Substitutions in a nanobody against a Eubacteriales phosphoesterase

The target, a phosphoesterase from Eubacteriales, or possibly one domain of it: MTLLVLSDSHGRVDRISRACELNKGARAILFLGDGLSDLGRAELCGIPVVAVRGNCDFDSSAGASNARYEHIERVGEYNILLTHGHLLGVKEGRSRAVLRAAQLGADILLYGHTHEPEESYIAAGTDVGGVILDKPLRVFNPGSIGRPRGRGASFGVITIRGRDILLSHGEL

The starting nanobody: QVQLQESGGGLVQPGGSLRLSCAASGDISSFYLLGWYRQSPGKQRELVATINRVVGPQHVYSVKGRFTISRENAKNAWYLQMNSLKPEDTGVYYCHAARLFEDDSWGQGTQVTVSS

Predicted complex (target, then binder):
């Protein structure tokens, strides 16, 4: 099964539509905020959406009342934490977001806000702000589909096959 | 497994209207996606309209402004209001519902025929 991870569209409705068109077989879109109103205008190709609210998703923004700032989704045997990350200070470093993921028992932390793609791994047994991980934590940022920093527009792809999981980036 | 049943299909003249209904055997509030697909003669099944839980209704370009998808959670139902029908809208219409990690639910289909 494949999940499409998008973040930070910032008005680029066309790029959401393009990412969905390239990934029509995706089981879901995991949207990490800063463009909830763009989702309502994009061609989503019949793919279900799970979304969290970012700092630019104001109360008046379309879709904002239907999304929380934080969401845990169980996908097979994996707990996936979705956050935009702005309330966890991810522009100052990811340590608060990692601690939050550990406290919630997440296997995967998805965050946005920085507009910079990331894929990293924290081993079981690591002390993350006073919590010792009892299982590995994968940390992933899809980058920005709308306003990338340094690279072109990017998105994430999560592939799950039984107990095997792969996180990767795609570019437009 | 939630069972889906379409109704409201039929024969209509160009410019006419129909309202399709999808009745579900159980609670629909937990679905992330509700939708309508259609299959025209000799073609593959294609998306018509959806309601995503977060973003609400969406319609494909060919039906925008003519068709309206809506939902009624209290009745475990959703609808497709079809106005200004054209011969190219002819086909079998299927309702569809998705959760993230279960098999999708499909209706058996209802025929819509638009002919002069």
């Amino acid at each position: 099964m494949t999940l499409l991870v998008l973040s930070d569209s910032h008005g680029r409705v066309d790029r959401i539509s393009r990412a969905c068109e390239l990934n029509k077989g995706a089981r879901a879109i995991l949207f990490l905020g800063d463009g909830l109103s763009d989702l309502g205008r994009a061609e989503l190709c019949g793919i279900p959406v799970v979304a969290v609210r970012g700092n630019c998703d104001f109360d008046s923004s379309a879709g904002a009342s239907n999304a929380r700032y934080e969401h845990i989704e169980r996908v097979g045997e994996y707990n996936i934490l979705l956050t935009h990350g702005h309330l966890l200070g991810v522009k100052e470093g990811r340590s608060r977001a990692v601690l939050r993921a550990a406290q919630l028992g997440a296997d995967i932390l998805l965050y946005g806000h920085t507009h910079e793609p990331e894929e990293s791994y924290i081993a079981a047994g690591t002390d993350v702000g006073g919590v010792i991980l009892d299982k590995p934590l994968r940390v992933f940022n899809p980058g920005s589909i709308g306003r990338p920093r340094g690279r072109g527009a990017s998105f994430g792809v999560i592939t799950i096959r039984g107990r095997d999981i792969l996180l990767s980036h795609g570019e437009l | 497994q939630v069972q889906l049943q379409e109704s409201g299909g039929g024969l209509v003249q160009p410019g006419g209207s129909l309202r399709l209904s999808c009745a579900a055997s159980g609670d629909i509030s937990s679905f992330y996606l509700l939708g309508w697909y259609r299959q025209s003669p000799g073609k593959q099944r294609e998306l018509v309209a959806t309601i995503n839980r977060v973003v609400g209704p969406q319609h494909v370009y060919s039906v925008k402004g003519r068709f309206t998808i809506s939902r009624e959670n209290a009745k475990n139902a959703w609808y497709l209001q079809m106005n200004s029908l054209k011969p190219e809208d002819t086909g079998v219409y299927y309702c569809h519902a998705a959760r993230l990690f279960e098999d999708d639910s499909w209706g058996q289909g209802t025929q819509v025929t638009v002919s002069s």

The site spans target strands carrying Met1, Leu3, Val49 to Ala51, Glu73 and Val75, a helix carrying Leu39 and Gly40, and loops carrying Arg27, Ala42 to Pro48, and Asn66. All three binder loops, CDR1, CDR2 and CDR3, reach it. Residues are numbered sequentially along each chain, not by an antibody scheme. Every structure and effect on binding here is a computed estimate, not a measurement.

Each mutant is made from the running best, initially the starting nanobody, and compared with it. Substitutions are always in the binder, and the partners they touch belong to the target.

1. Asparagine goes in place of Tyr32 in CDR1, and lysine in place of Arg99 in CDR3. Tyr32 rests on the target's Val50 and hydrogen-bonds to Glu73, while Arg99 only grazes Arg27. Is this a predicted gain or loss for binding? Result: Seemingly neither, so the running best stays. Asn32 loses the hydrogen bond and just brushes Pro48 and Val50, and Lys99 remains marginal. The contacts do not explain why that loss costs so little.

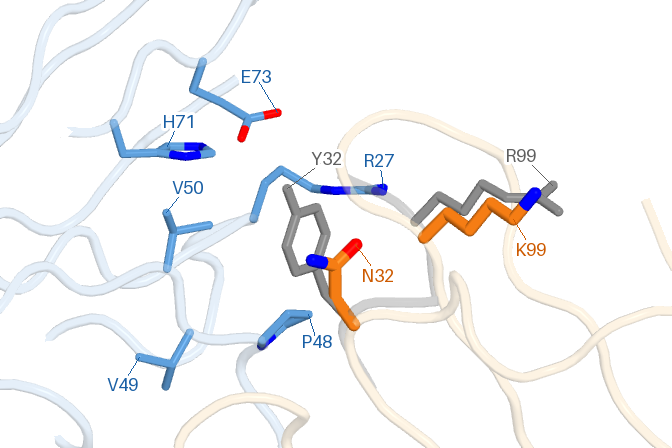
Asparagine in place of Tyr32 and lysine in place of Arg99 near the target's Arg27, Val50 and Glu73, with old side chains gray, new ones orange and target residues blue. Here and below, any dashes link polar atoms that lie close in one sampled model; only those that persist from model to model count as bonds in the text.

2. Tyrosine goes in place of Arg53, a CDR2 residue in faint contact with the target's Asn66. Which label fits: beneficial, detrimental or neutral? Result: Strongly detrimental in the prediction, and the mutant is dropped. It cannot be placed reliably on the target. A rigid aromatic ring may be hard to accommodate here, but there are no dependable contacts to check.

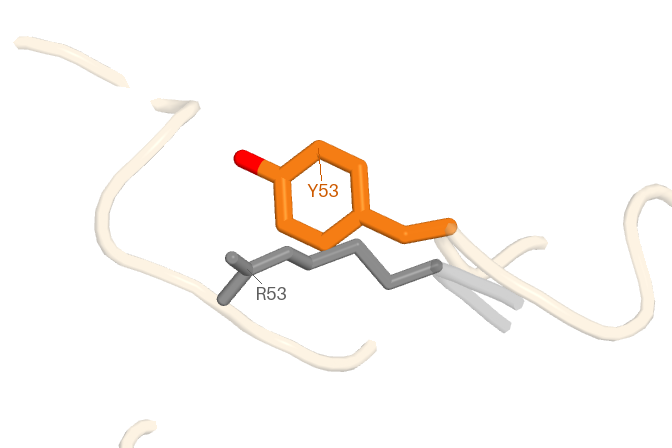
Tyrosine in place of Arg53, laid onto the earlier design's pose, with no target residue close enough to draw.

3. Pro57 in CDR2 has no lasting contact with the target. With alanine in its place, would the complex be more or less stable? Result: About equally stable, as modelled, and the proline stays. Ala57 finds no partner either, and any extra backbone freedom brings no evident benefit in this design.

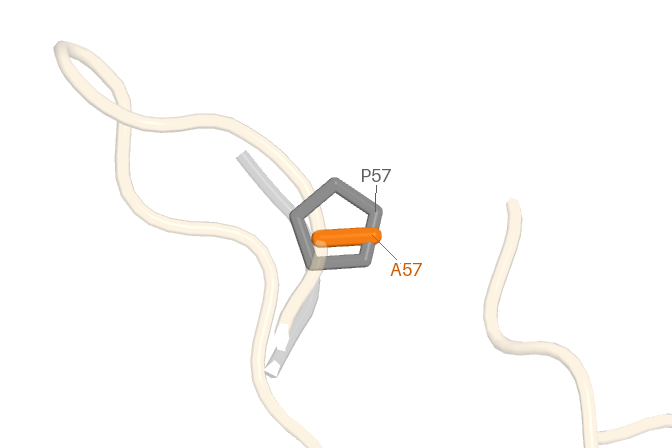
Alanine in place of Pro57, with no target residue near enough to show.

4. Asn52 in CDR2 hydrogen-bonds to the target backbone at Ile47 and Val49 and lies against Val49. Does glutamine in its place enhance affinity over the running best? Result: Yes, predicted affinity is enhanced, and this becomes the running best. Gln52 keeps those bonds and adds contact with Pro48. The binder's Arg53 now meets Asn66 and bonds to it through the backbone, while its Val55 trades Gly40 for Leu44. The extra methylene probably lets the amide reach the same backbone groups while the loop settles more comfortably.

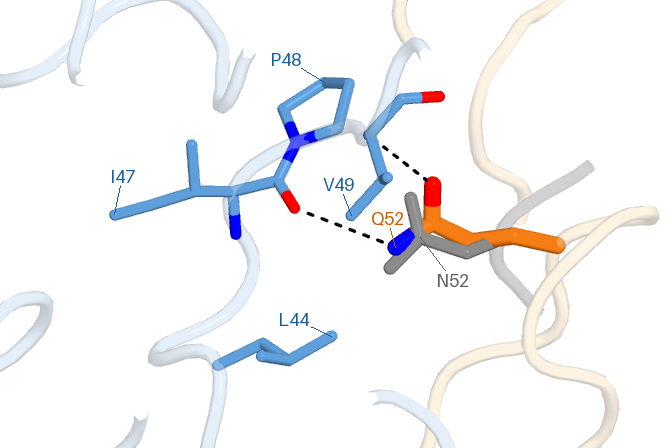
Glutamine in place of Asn52, beside the target's Ile47, Pro48 and Val49.

5. Glycine goes in place of Leu33 in CDR1, and methionine in place of Leu100 in CDR3. Leu33 covers the target's Gly46 and Pro48. Leu100 touches Ala28, Pro48 and Glu73 and makes a backbone hydrogen bond to Arg27. Is the pair a gain or a loss? Result: Seemingly a large loss of predicted binding, and neither is kept. No trustworthy binding arrangement emerges. Glycine removes a hydrophobic side chain and methionine adds flexibility, but their effects cannot be separated.

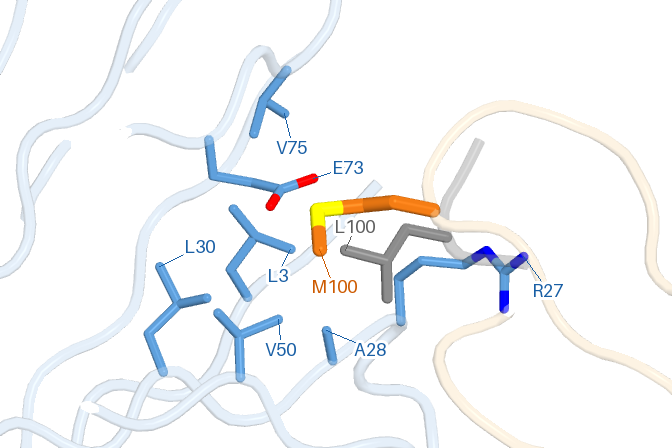
Methionine in place of Leu100, with the target's Arg27, Ala28, Val50 and Glu73.

6. Valine alone goes in place of Leu33, the residue over the target's Gly46 and Pro48. Is it beneficial, detrimental or neutral? Result: Predicted to be strongly detrimental, so leucine stays. Val33 holds Pro48 but no longer reaches Gly46. The binder's Leu100 loses its bond to Arg27 and its Arg53 loses packing against Asn66, despite some new CDR3 contacts. Leucine's reach seems necessary to cover this target loop, which would also fit the glycine in mutant 5.

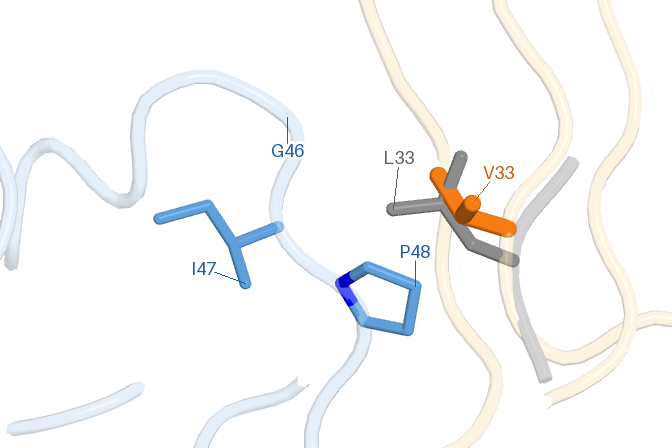
Valine in place of Leu33, facing the target's Gly46, Ile47 and Pro48.

7. Ser30 in CDR1 has no regular partner on the target. Would lysine in its place make the complex more or less stable? Result: About equally stable by prediction, leaving the running best unchanged. Lys30 also stays clear of the target, so its charge presumably faces solvent. The binder's Leu100 shifts from Ala28 to Val50 without apparent consequence.

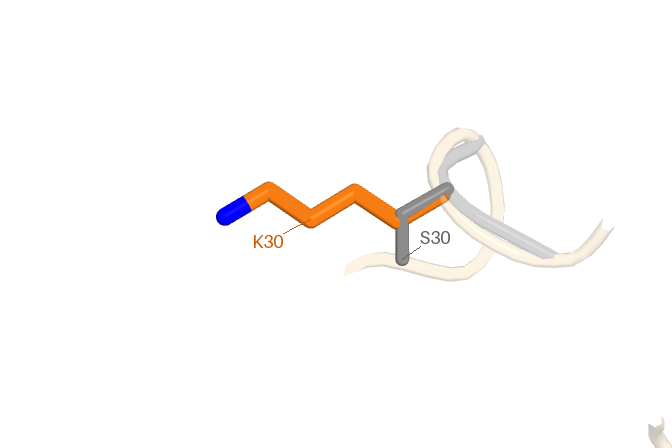
Lysine in place of Ser30, with no target residue in drawing range.

8. Lysine again goes in place of the noncontacting Ser30, now with valine in place of Leu100, which touches the target's Ala28, Pro48 and Glu73 and bonds to Arg27. Is affinity enhanced? Result: Yes, computed affinity is enhanced, and both substitutions are carried forward. Val100 gives up Pro48 but keeps the rest. The binder's Tyr32 gains a hydrogen bond to His71, and its Phe101 reaches Gly76. Since Lys30 alone was neutral, valine is the likely cause, perhaps because its compact shape lets neighbouring residues sit closer.

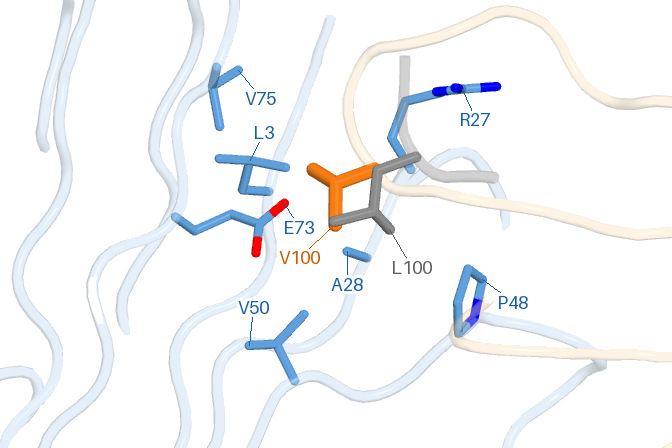
Valine in place of Leu100, among the target's Arg27, Ala28, Pro48 and Glu73.

9. Serine goes in place of Arg53, and proline in place of Phe101 in CDR3. Arg53 leans on the target's Asn66 and bonds to it through the backbone. Phe101 covers Met1, Val75 and Gly76, with a backbone bond to Arg27. Is this a gain or a loss? Result: Seemingly a large loss in modelled binding, and the mutant is discarded. Ser53 retains only the bond. Pro101 moves to Leu3, Arg27 and Ala28, leaving the binder's Glu102 to meet Met1 and Gly76. Hydrogen bonds from binder Tyr32 to His71 and from binder Gln58 to Leu39 disappear. Losing the aromatic cover is a plausible cause, though serine may contribute.

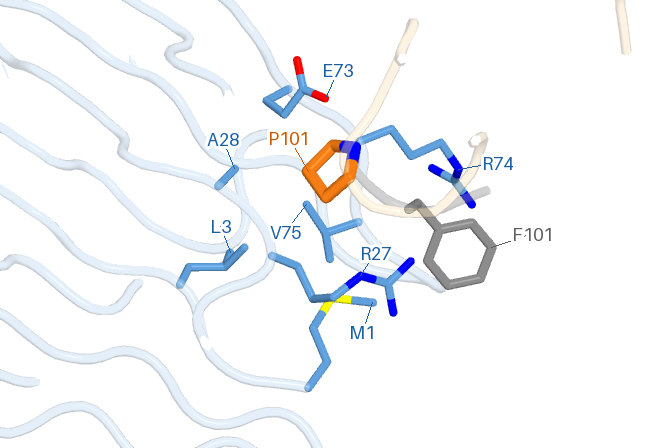
Proline in place of Phe101, near the target's Met1, Leu3, Arg27, Ala28 and Val75.

10. Alanine goes in place of Pro57, still out of contact with the target, in a binder that now carries Lys30, Gln52 and Val100. Which label applies: beneficial, detrimental or neutral? Result: Beneficial, as predicted, making this the running best. Ala57 has no steady partner, so contacts do not explain the gain. Given the neutral mutant 3, any advantage of a freer backbone would have to depend on the intervening substitutions.

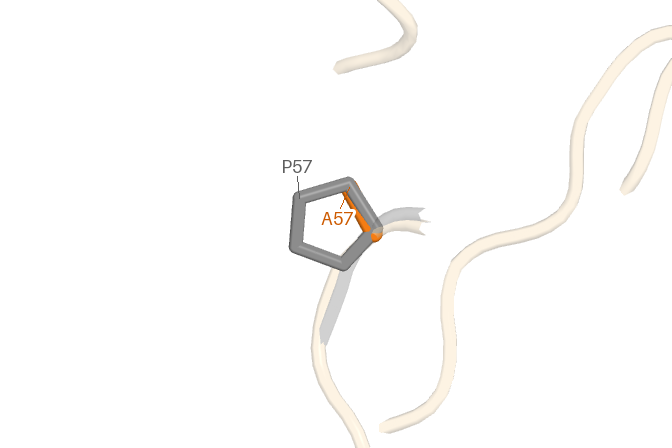
Alanine in place of Pro57, with no target residue close enough to appear.

11. Val100 sits against the target's Ala28 and Glu73 and makes a backbone bond to Arg27. With leucine back in its place, would the complex be more or less stable? Result: Less stable in the model, so valine remains. Leu100 adds Pro48 and Val50 but loses the bond. The binder's Tyr32 loses its His71 bond and Glu73 packing, and its Phe101 leaves Gly76 for Leu3, Arg27 and Glu73. This isolates valine's advantage: leucine touches more of the target but apparently displaces its neighbours.

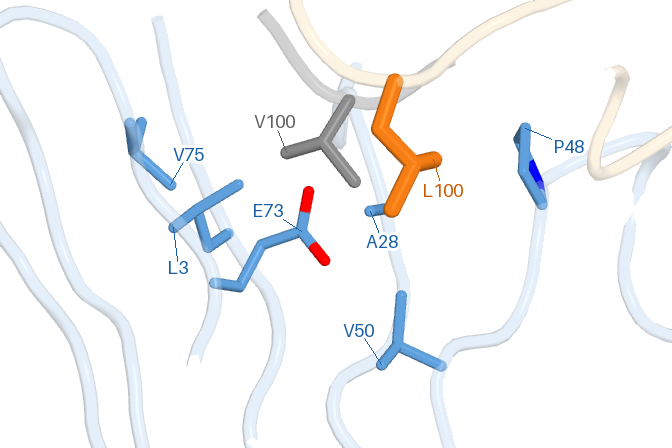
Leucine in place of Val100, with the target's Ala28, Pro48, Val50 and Glu73.

12. Val55 in CDR2 nestles among the target's Leu39, Leu44 and Val49. Does tryptophan in its place enhance affinity? Result: No, predicted affinity is diminished, and valine is retained. Trp55 keeps both leucines but exchanges Val49 for Gly40. The binder's Arg53 lets go of Asn66, and its Val54 swaps packing there for a backbone bond. The ring is probably too bulky for this hydrophobic patch and shifts the loop.

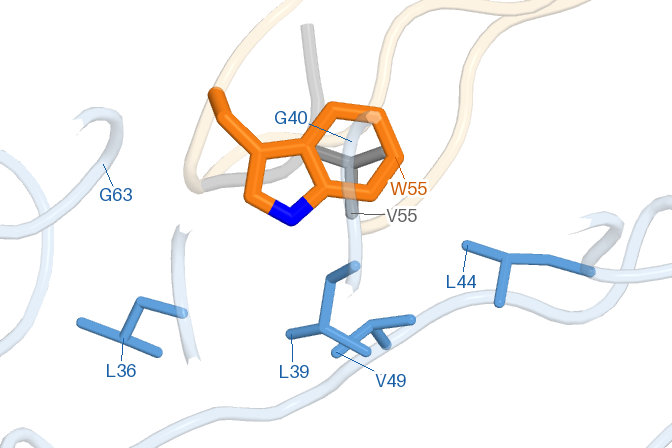
Tryptophan in place of Val55, beside the target's Leu39, Gly40, Leu44 and Val49.

13. Val54 in CDR2 lies against the target's Ala51 and Asn66. Is alanine in its place a gain or a loss? Result: Seemingly a large loss of computed binding, so it is not adopted. Ala54 touches only Val49, and the binder's Arg53 loses its bond to Asn66. A lone methyl group likely cannot fill the space that valine occupies.

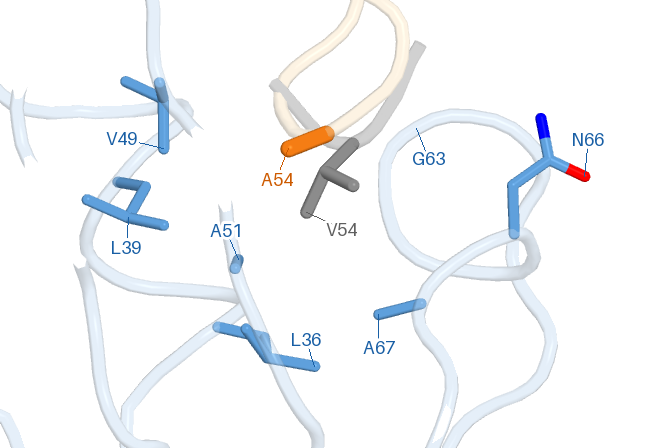
Alanine in place of Val54, near the target's Val49, Ala51 and Asn66.

14. Asp103 in CDR3 only skims the target's Arg27. Is valine in its place beneficial, detrimental or neutral? Result: Neutral by prediction, and the running best stands. Val103 makes no lasting contact. The aspartate's charge seems dispensable, perhaps because the binder's Asp104 already forms a salt bridge with Arg27.

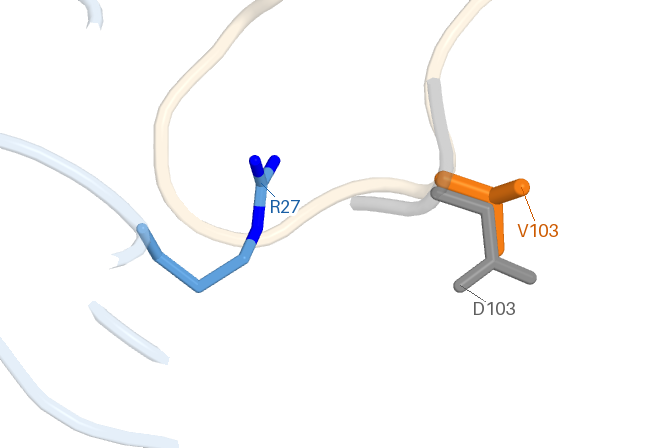
Valine in place of Asp103, with the target's Arg27.

15. Isoleucine goes in place of Val54, which touches the target's Ala51 and Asn66, and leucine in place of Phe101, which covers Met1, Val75 and Gly76. Would the complex be more or less stable? Result: Predicted to be less stable, and both are left out. Ile54 keeps valine's partners and adds Ala67. Leu101 falls short of Gly76, and the binder's Val100 loses Glu73. Reduced coverage at position 101 looks the likelier cause, although neither substitution is tested alone.

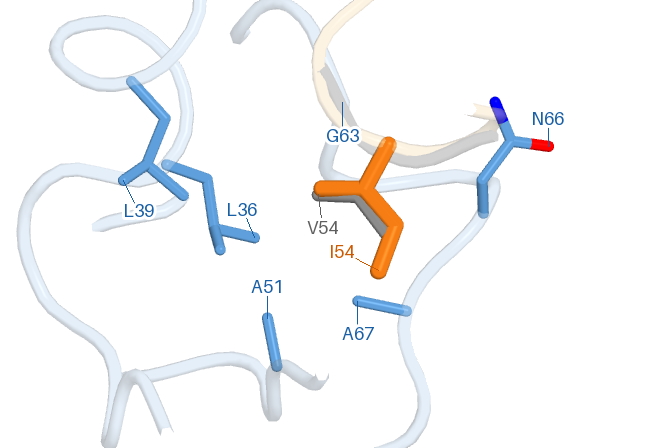
Isoleucine in place of Val54, with the target's Ala51, Asn66 and Ala67.

16. Aspartate goes in place of Gln52, and lysine in place of Arg53. Gln52 bonds to the target backbone at Ile47 and Val49 and touches Pro48 and Val49, while Arg53 holds Asn66. Is affinity enhanced? Result: No, expected affinity is greatly diminished, and the running best is unchanged. Asp52 retains only Val49, Lys53 hardly reaches Asn66, and the binder's Tyr32 loses its His71 bond and Glu73 packing. Aspartate is shorter than glutamine and cannot donate a side-chain hydrogen bond to a backbone carbonyl, which may explain the loss, though lysine could share responsibility.

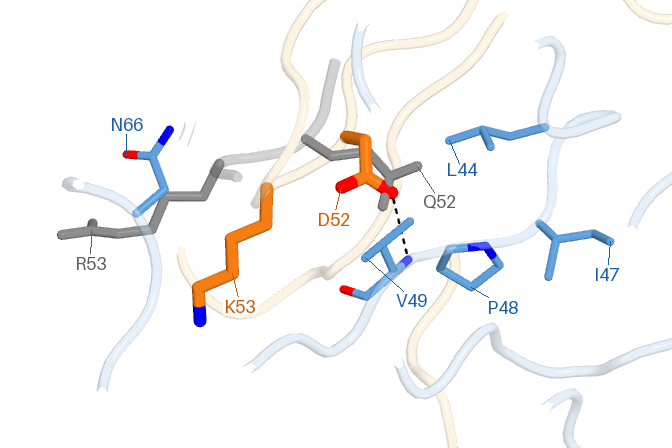
Aspartate in place of Gln52 and lysine in place of Arg53, with the target's Ile47, Pro48, Val49 and Asn66.

17. Tyr32 rests on the target's Val50 and Glu73 and hydrogen-bonds to His71 and Glu73. Is proline in its place a gain or a loss? Result: Seemingly a loss of predicted binding, so tyrosine stays. Pro32 touches only Pro48, while the binder's Val54 picks up Gly63. Since asparagine was tolerated in mutant 1, the cost may reflect proline's backbone constraint, or contacts that tyrosine has acquired since then.

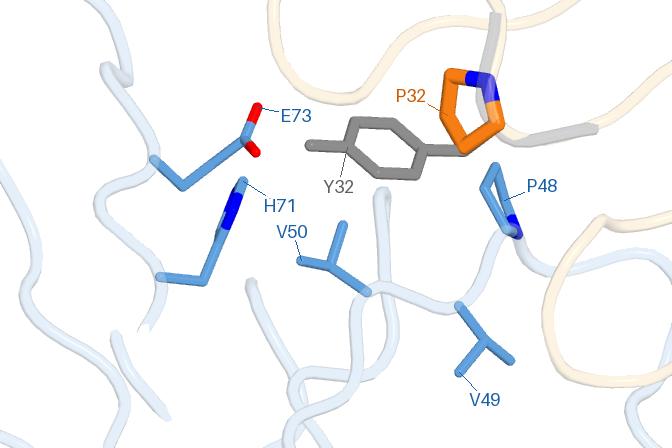
Proline in place of Tyr32, near the target's Pro48, Val50, His71 and Glu73.

18. Leucine goes in place of Arg53, which touches and bonds to the target's Asn66, and isoleucine in place of Val54, which touches Ala51 and Asn66. Is the pair beneficial, detrimental or neutral? Result: Neutral as computed, and neither is carried forward. Leu53 stays against Asn66 without the hydrogen bond, and Ile54 trades Ala51 for Ala67. Position 53 therefore seems not to require a charge. Isoleucine's acceptance here also points toward Leu101 as the trouble in mutant 15.

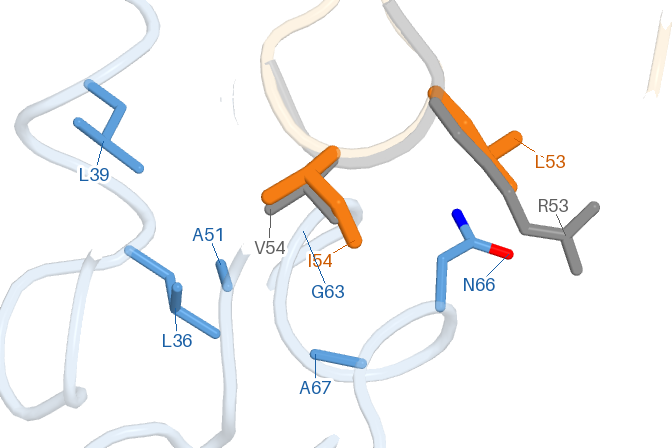
Leucine in place of Arg53 and isoleucine in place of Val54, with the target's Ala51, Asn66 and Ala67.

The overall best is mutant 10: QVQLQESGGGLVQPGGSLRLSCAASGDISKFYLLGWYRQSPGKQRELVATIQRVVGAQHVYSVKGRFTISRENAKNAWYLQMNSLKPEDTGVYYCHAARVFEDDSWGQGTQVTVSS

It differs from the start by Lys30, Gln52, Ala57 and Val100. Its modelled interface is confident, and it is predicted to bind far better than the starting nanobody.

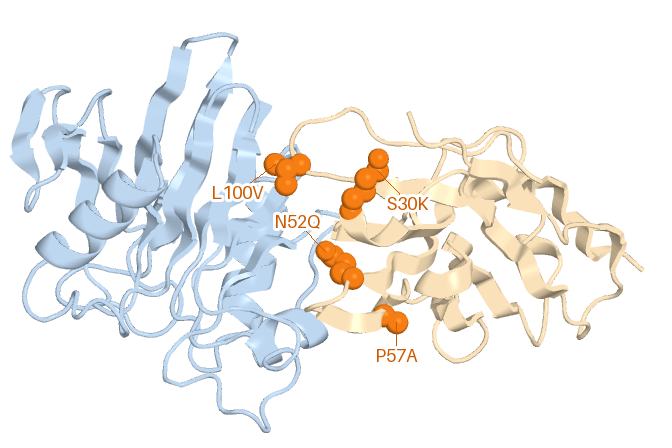
The final complex, with the target pale blue, the binder pale orange and side chains that differ from the start as orange spheres.

In CDR2, the predictions favor a neutral amide, glutamine over asparagine, at binder position 52 to bond with the target backbone at Ile47 and Val49. They favor valine at 54 against Ala51 and Asn66, with isoleucine apparently tolerated, and valine at 55 among Leu39, Leu44 and Val49. Position 53 appears to suit arginine or leucine against Asn66. Binder Gln58 bonds to the backbone of Leu39, Gly40 and Ala42, though it is never varied.

In CDR1, they favor leucine at 33 over the target's Gly46 and Pro48, and tyrosine at 32 toward His71 and Glu73, although asparagine is tolerated early on. In CDR3, they favor compact valine at 100 beside Ala28 and, less certainly, phenylalanine at 101 across Met1, Val75 and Gly76. The untested binder residues Glu102 and Asp104 hold Arg27 by a backbone bond and a salt bridge. Positions 30 and 103 seem permissive, and alanine at 57 helps only in the later design.

The predictions disfavor shrinking positions 33 or 54, large rings at 53 or 55, and proline at 32. Aspartate at 52 and proline or leucine at 101 are also suspect, but appear only in paired substitutions.